The target is a YfiR family protein from Cupriavidus.

Target sequence: MIATAPATAGTVGETRSPSEAGALTPPENTERQAVADVVVKLLGYSRWPAGSQVVRVCIDDAAAAISSGLNGQATSNGRLIDAKLLKSLDTASVTRCDAVYLVDTADSRRKTLVSELIGKPVLVIVEKDQACEVGSMFCLDIREERVTFRINLDSIARSSIRVHPGVLQLGRRTAKAQ

Starting minibinder: MELDKIDFRIEPVEDGGIVFSLNGSKAKYKKNKKEFKKNLKKLIEFIKNNSNDFDDPDFDKDVKELIEKMEALL

Every structure and outcome here is a computed prediction, not a laboratory measurement.

## Mutant 1: F8G/F54Y

The F8G/F54Y mutant is predicted to perform worse than the starting design. Originally, binder Phe8 rests against target Leu168, and binder Phe54 lies among target Arg47, Arg162, Val163 and His164. The mutant cannot be placed reliably on the target. Glycine strips a hydrophobic side chain from the first strand, while tyrosine adds a hydroxyl to a loop at the interface; either could be responsible.

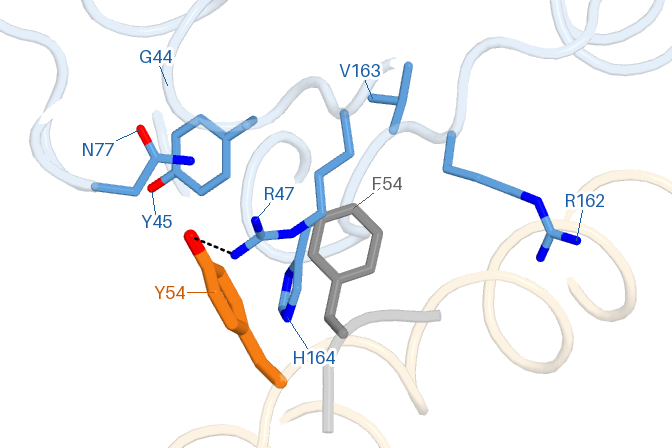
F54Y near target Arg47, Arg162, Val163 and His164, with the old side chain gray, the new one orange and target residues blue. These views use one predicted model apiece and draw its polar contacts as dashes; only those that persist from model to model count as bonds in the text.

## Mutant 2: F54R

With the starting design as the baseline, F54R lowers predicted affinity. Again, no dependable placement emerges. Arginine replaces an aromatic ring with a flexible, positive side chain beside target Arg47 and Arg162, so lost packing and charge repulsion are both plausible causes.

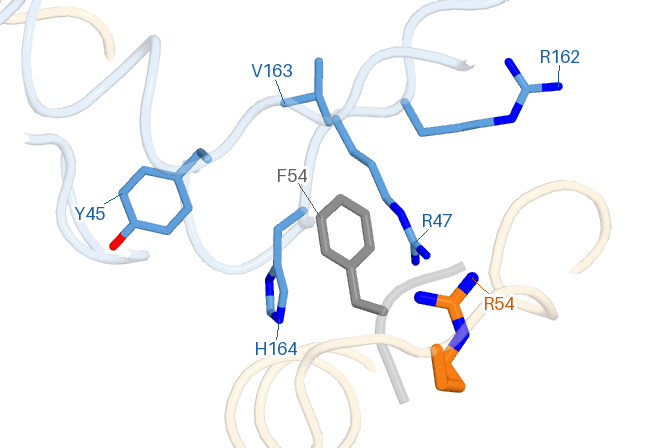
F54R overlaid on the earlier pose, near target Arg47, Arg162 and His164.

## Mutant 3: K30F

K30F pushes predicted binding upward, making this the best design so far. Position 30, in the binder's third strand, has no consistent target contact as either residue. The binder does settle differently: its Leu22 and Phe46 reach target Leu168, and its Asn23 reaches Arg172. The effect is presumably indirect.

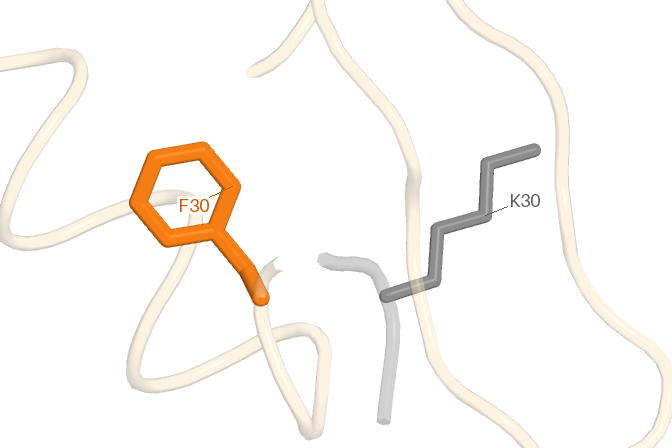
K30F with the old binder overlaid on the new pose and no target residue close enough to draw.

## Mutant 4: M1P/I6F

Once M1P/I6F is introduced, the binder is expected to bind more tightly, and both substitutions are kept. Binder position 1 makes no lasting contact before or after. Loop residue 6 leans on target Gln169 in both forms, while binder Asn23 loses Arg172. The aromatic ring may offer a broader packing surface, but its contribution cannot be separated from the proline's.

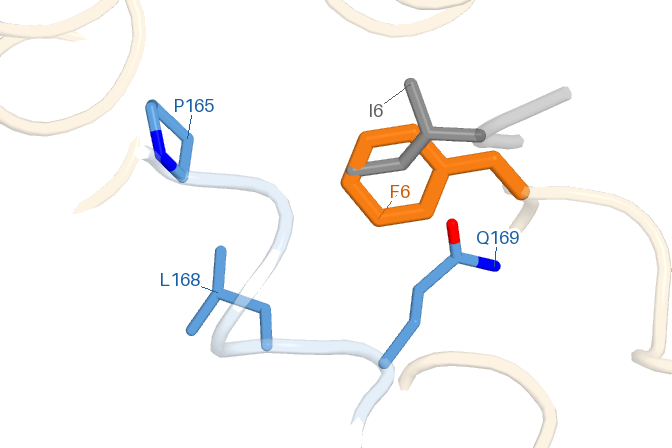
I6F beside target Pro165, Leu168 and Gln169.

## Mutant 5: G24M/N39H

G24M/N39H, placed in the best design so far, shifts predicted binding very unfavorably. Binder Gly24, in a loop, only grazes target Gly171 and Arg172; methionine presses against Gly171. In the first helix, residue 39 trades contact with target Met1 for a faint one with Leu153. The binder moves, and its Asn23 gains a hydrogen bond to the target Leu168 backbone. New contacts evidently need not mean a better fit.

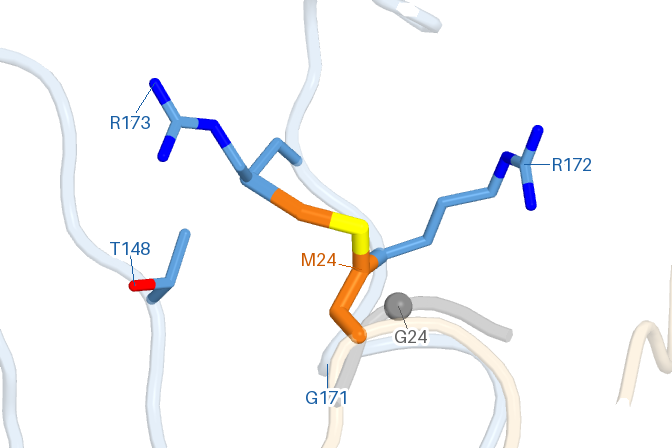
G24M near target Gly171, Arg172 and Arg173, with the old binder overlaid on the new pose.

## Mutant 6: E2P/F54W

The E2P/F54W mutant is predicted to outperform the best design so far and takes its place. Binder position 2 has no stable contact either way. Trp54 retains target Arg47, Val163 and His164, gives up Arg162, and adds Tyr45 and Ser46. The larger ring plausibly covers this patch better, enough to offset the loss of binder Asp53's salt bridge to Arg162, although Pro2 may also contribute.

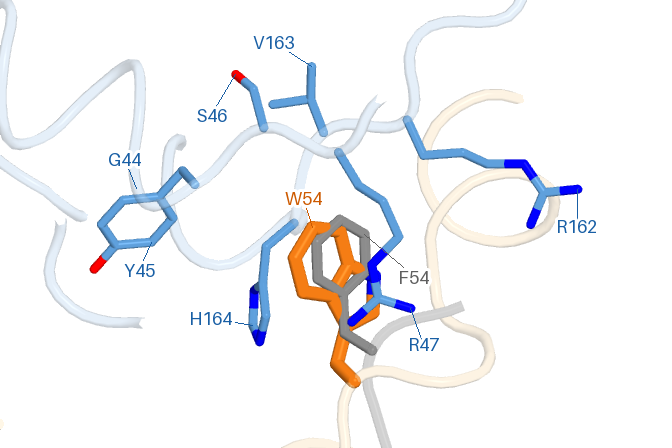
F54W among target Tyr45, Ser46, Arg47, Val163 and His164.

## Mutant 7: L43F/F59V

Relative to the best design so far, L43F/F59V sharply lowers predicted affinity. Binder residue 43, in the first helix, switches from target Met1 to Leu153. In the second helix, Phe59 covers target His164 and Pro165, whereas valine reaches only His164. The binder repositions, breaking its Lys42 salt bridge to target Asp154 and its Phe46 contact with Val163. Added bulk at 43, reduced reach at 59, or both may unseat it.

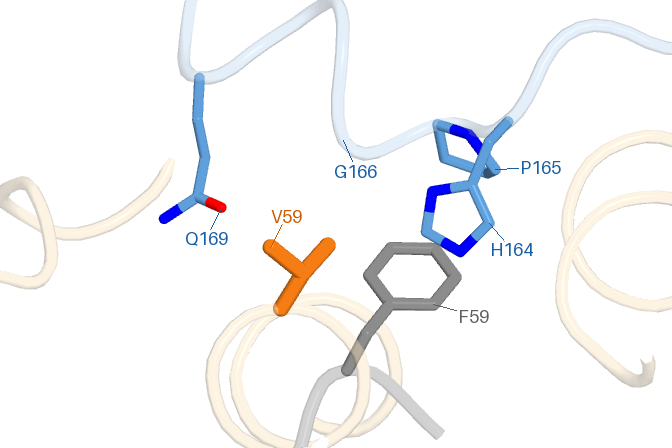
F59V beside target His164, Pro165 and Gly166.

## Mutant 8: K26P/S51K

K26P/S51K pushes predicted binding downward. Both substitutions fall in binder loops. Pro26 sits against target Pro6, which lysine only skims, and residue 51 remains marginally in touch with Pro165. Binder Phe6 even gains target Leu168, so the contacts do not explain the decline.

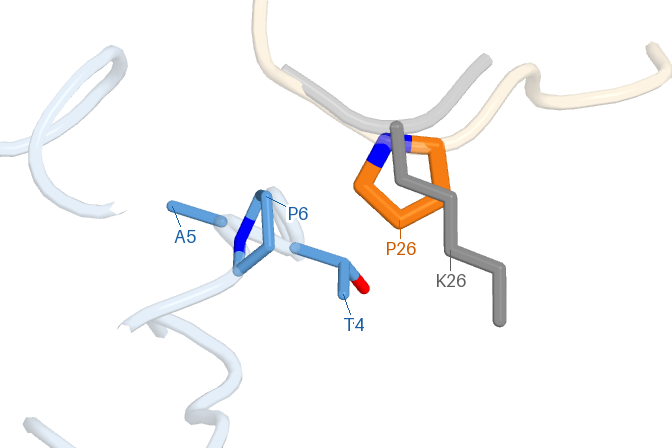
K26P near target Thr4, Ala5 and Pro6.

## Mutant 9: G24E/N50I

With G24E/N50I, the binder is expected to become much weaker. Its position on the target is now unresolved. Before the change, binder Asn50, in the first helix, nestles against target Arg162, Val163 and Pro165 and hydrogen-bonds to the Val163 backbone. An isoleucine side chain cannot make that bond. Glutamate also replaces a flexible glycine near target Gln169 and Arg172, so the cause remains ambiguous.

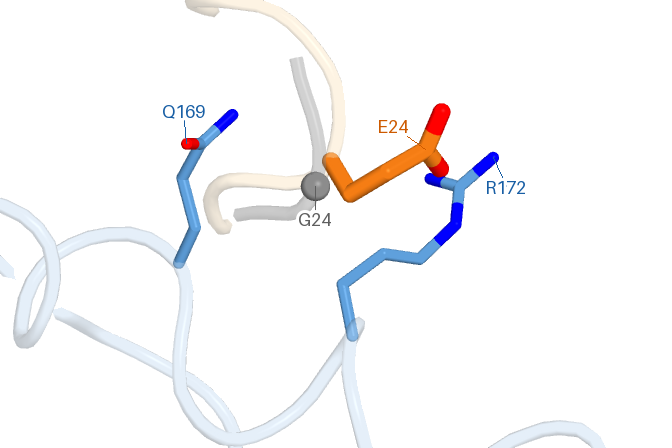
G24E overlaid on the earlier pose, near target Gln169 and Arg172.

## Mutant 10: D4N/L43N

D4N/L43N shifts predicted binding strongly for the worse. Binder loop residue 4 loses its light touch on target Gln169, and Asn43 gives up target Met1 while scarcely reaching Leu153. The binder reseats: Lys28 replaces Lys42 as the partner of target Asp154, and binder Phe46 leaves Val163. A polar amide probably suits this hydrophobic helix face poorly, though it is not tested alone.

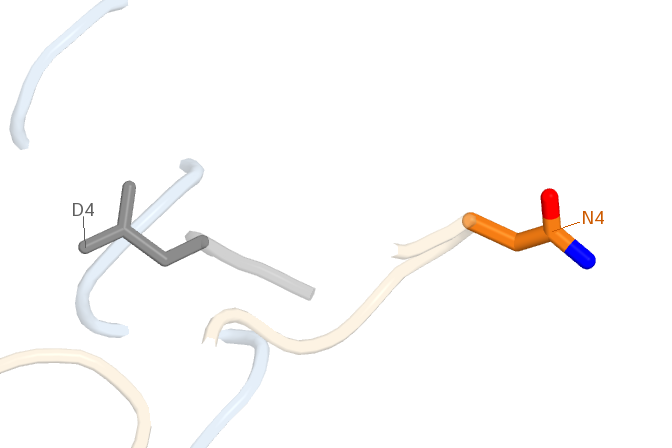
D4N with the old binder overlaid on the new pose and no target residue close enough to draw.

## Mutant 11: G24D/K26L

The G24D/K26L mutant is predicted to perform far worse than the best design so far. Binder Asp24 holds no regular contact, and Leu26 brushes target Leu168 instead of Pro6. As the binder moves, hydrogen bonds from its Asn23 backbone to target Gln169 and from its Asp56 to His164 disappear. Methionine, glutamate and aspartate at 24 all accompany steep declines. The loop may need glycine's backbone freedom, but each mutant carries another substitution.

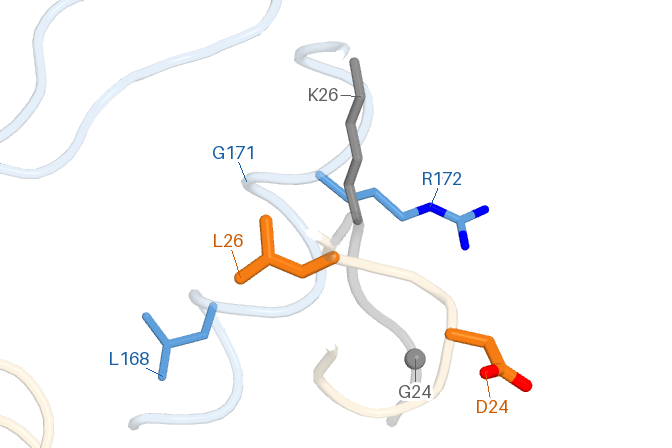
G24D/K26L near target Leu168, Gly171 and Arg172, with the old binder overlaid on the new pose.

## Mutant 12: F46L

Taking the best design so far as the baseline, F46L greatly reduces predicted affinity. From the binder's first helix, Phe46 spans target Leu153, Ile156, Val163, Pro165 and Leu168. Leucine meets only Ala157, the binder is displaced, and its Lys42 salt bridge to Asp154 breaks. This single substitution suggests that hydrophobicity is not enough: the site seems to need the ring's size and shape.

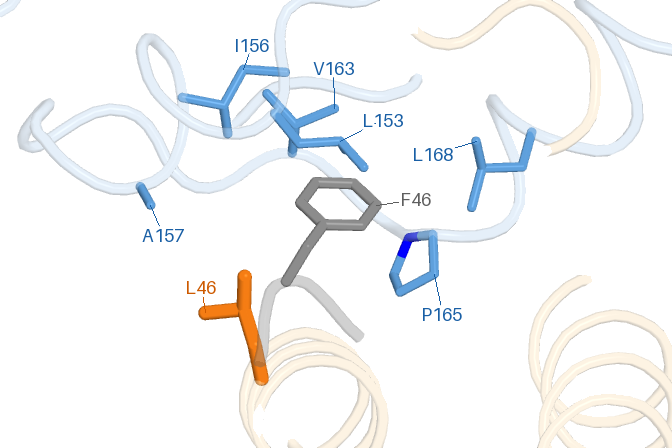
F46L among target Leu153, Ile156, Ala157, Val163, Pro165 and Leu168.

## Mutant 13: D4Q

D4Q leaves predicted binding about where it is and is not carried forward. Aspartate and glutamine both just graze target Gln169, suggesting that the negative charge at this peripheral binder position matters little.

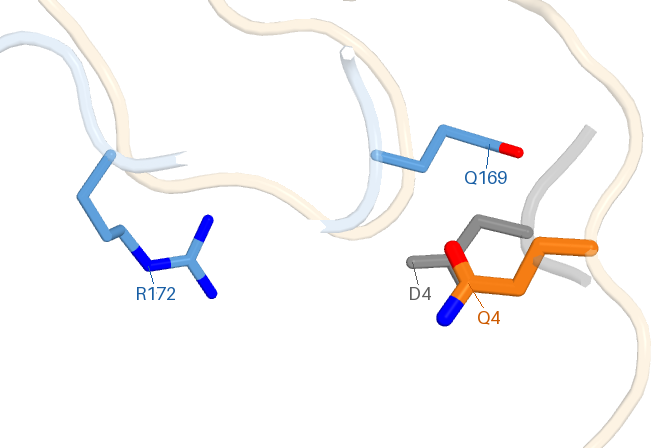
D4Q near target Gln169 and Arg172.

## Mutant 14: I47N

Once I47N is introduced, the binder is expected to hold far more weakly. Binder Ile47, next to Phe46, covers target Pro165 and Leu168; asparagine keeps neither. The binder shifts, gaining contacts near its N-terminus but losing the Lys42 salt bridge to target Asp154. These nonpolar target side chains offer an amide no hydrogen-bonding partner, which probably explains the loss.

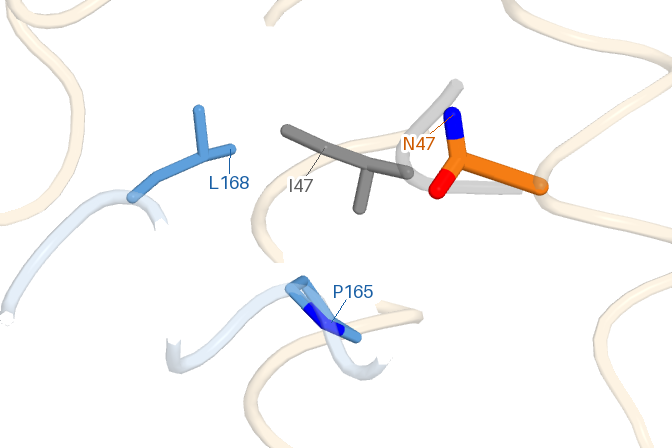
I47N beside target Pro165 and Leu168.

## Mutant 15: S21Q/L22V

S21Q/L22V, placed in the best design so far, shifts predicted binding favorably, and both substitutions stay. In the binder's second strand, residue 21 has no persistent contact in either form. Leu22 rests on target Leu168, while the smaller valine only skims Leu168 and Gln169. Binder Phe6 now reaches Leu168, perhaps using the freed space, though neither substitution is isolated.

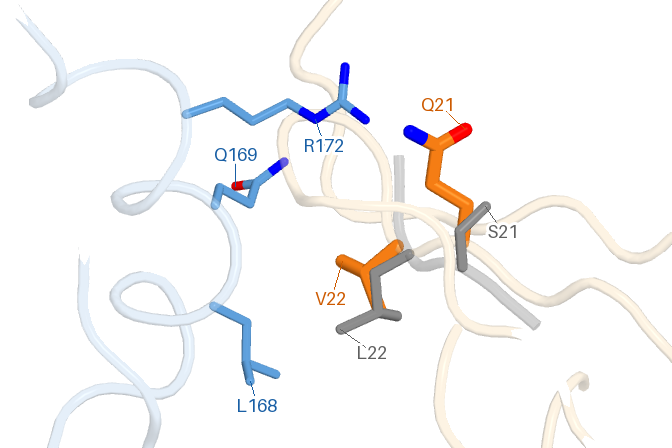
S21Q/L22V near target Leu168, Gln169 and Arg172.

## What the target asks of a binder

The best design overall carries M1P/E2P/I6F/S21Q/L22V/K30F/F54W and is predicted to bind far better than the starting design, with a confidently modelled interface.

Final sequence: PPLDKFDFRIEPVEDGGIVFQVNGSKAKYFKNKKEFKKNLKKLIEFIKNNSNDWDDPDFDKDVKELIEKMEALL

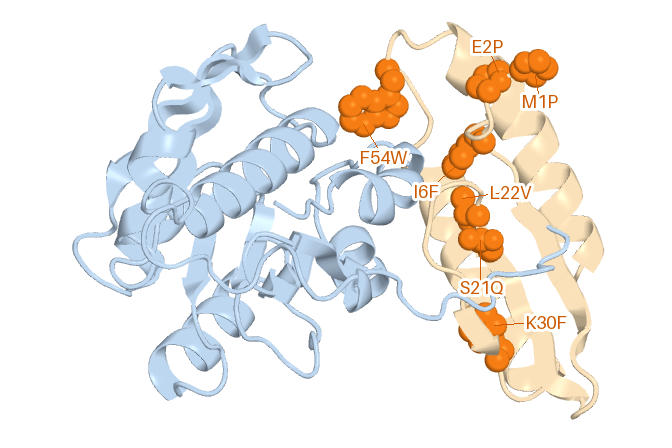
The final complex, with the target pale blue, the binder pale orange and side chains that differ from the start as orange spheres.

The predictions favor a hydrophobic helix face over target Leu153, Ile156, Val163, Pro165 and Leu168. Binder Phe46 supplies the central ring, flanked by aliphatic Leu43 and Ile47. Aromatic side chains surround them: Trp54 against target Tyr45 through Arg47 and Arg162 through His164, Phe59 against His164 and Pro165, and Phe6 against Pro165, Leu168 and Gln169.

Polar contacts complete the modelled interface. Binder Lys42 pairs with target Asp154, Asn50 bonds to the Val163 backbone, and Asp56 bonds to His164. The binder's backbone also engages target Gln169 through residues 4, 5 and 23, and Arg47 through residue 53.

The clearest changes to avoid are leucine at binder position 46, asparagine at 47 and arginine at 54. Paired substitutions suggest, less firmly, keeping Phe8, Gly24, Leu43, Asn50 and Phe59. The predictions also favor Phe30, although it has no consistent contact with the target.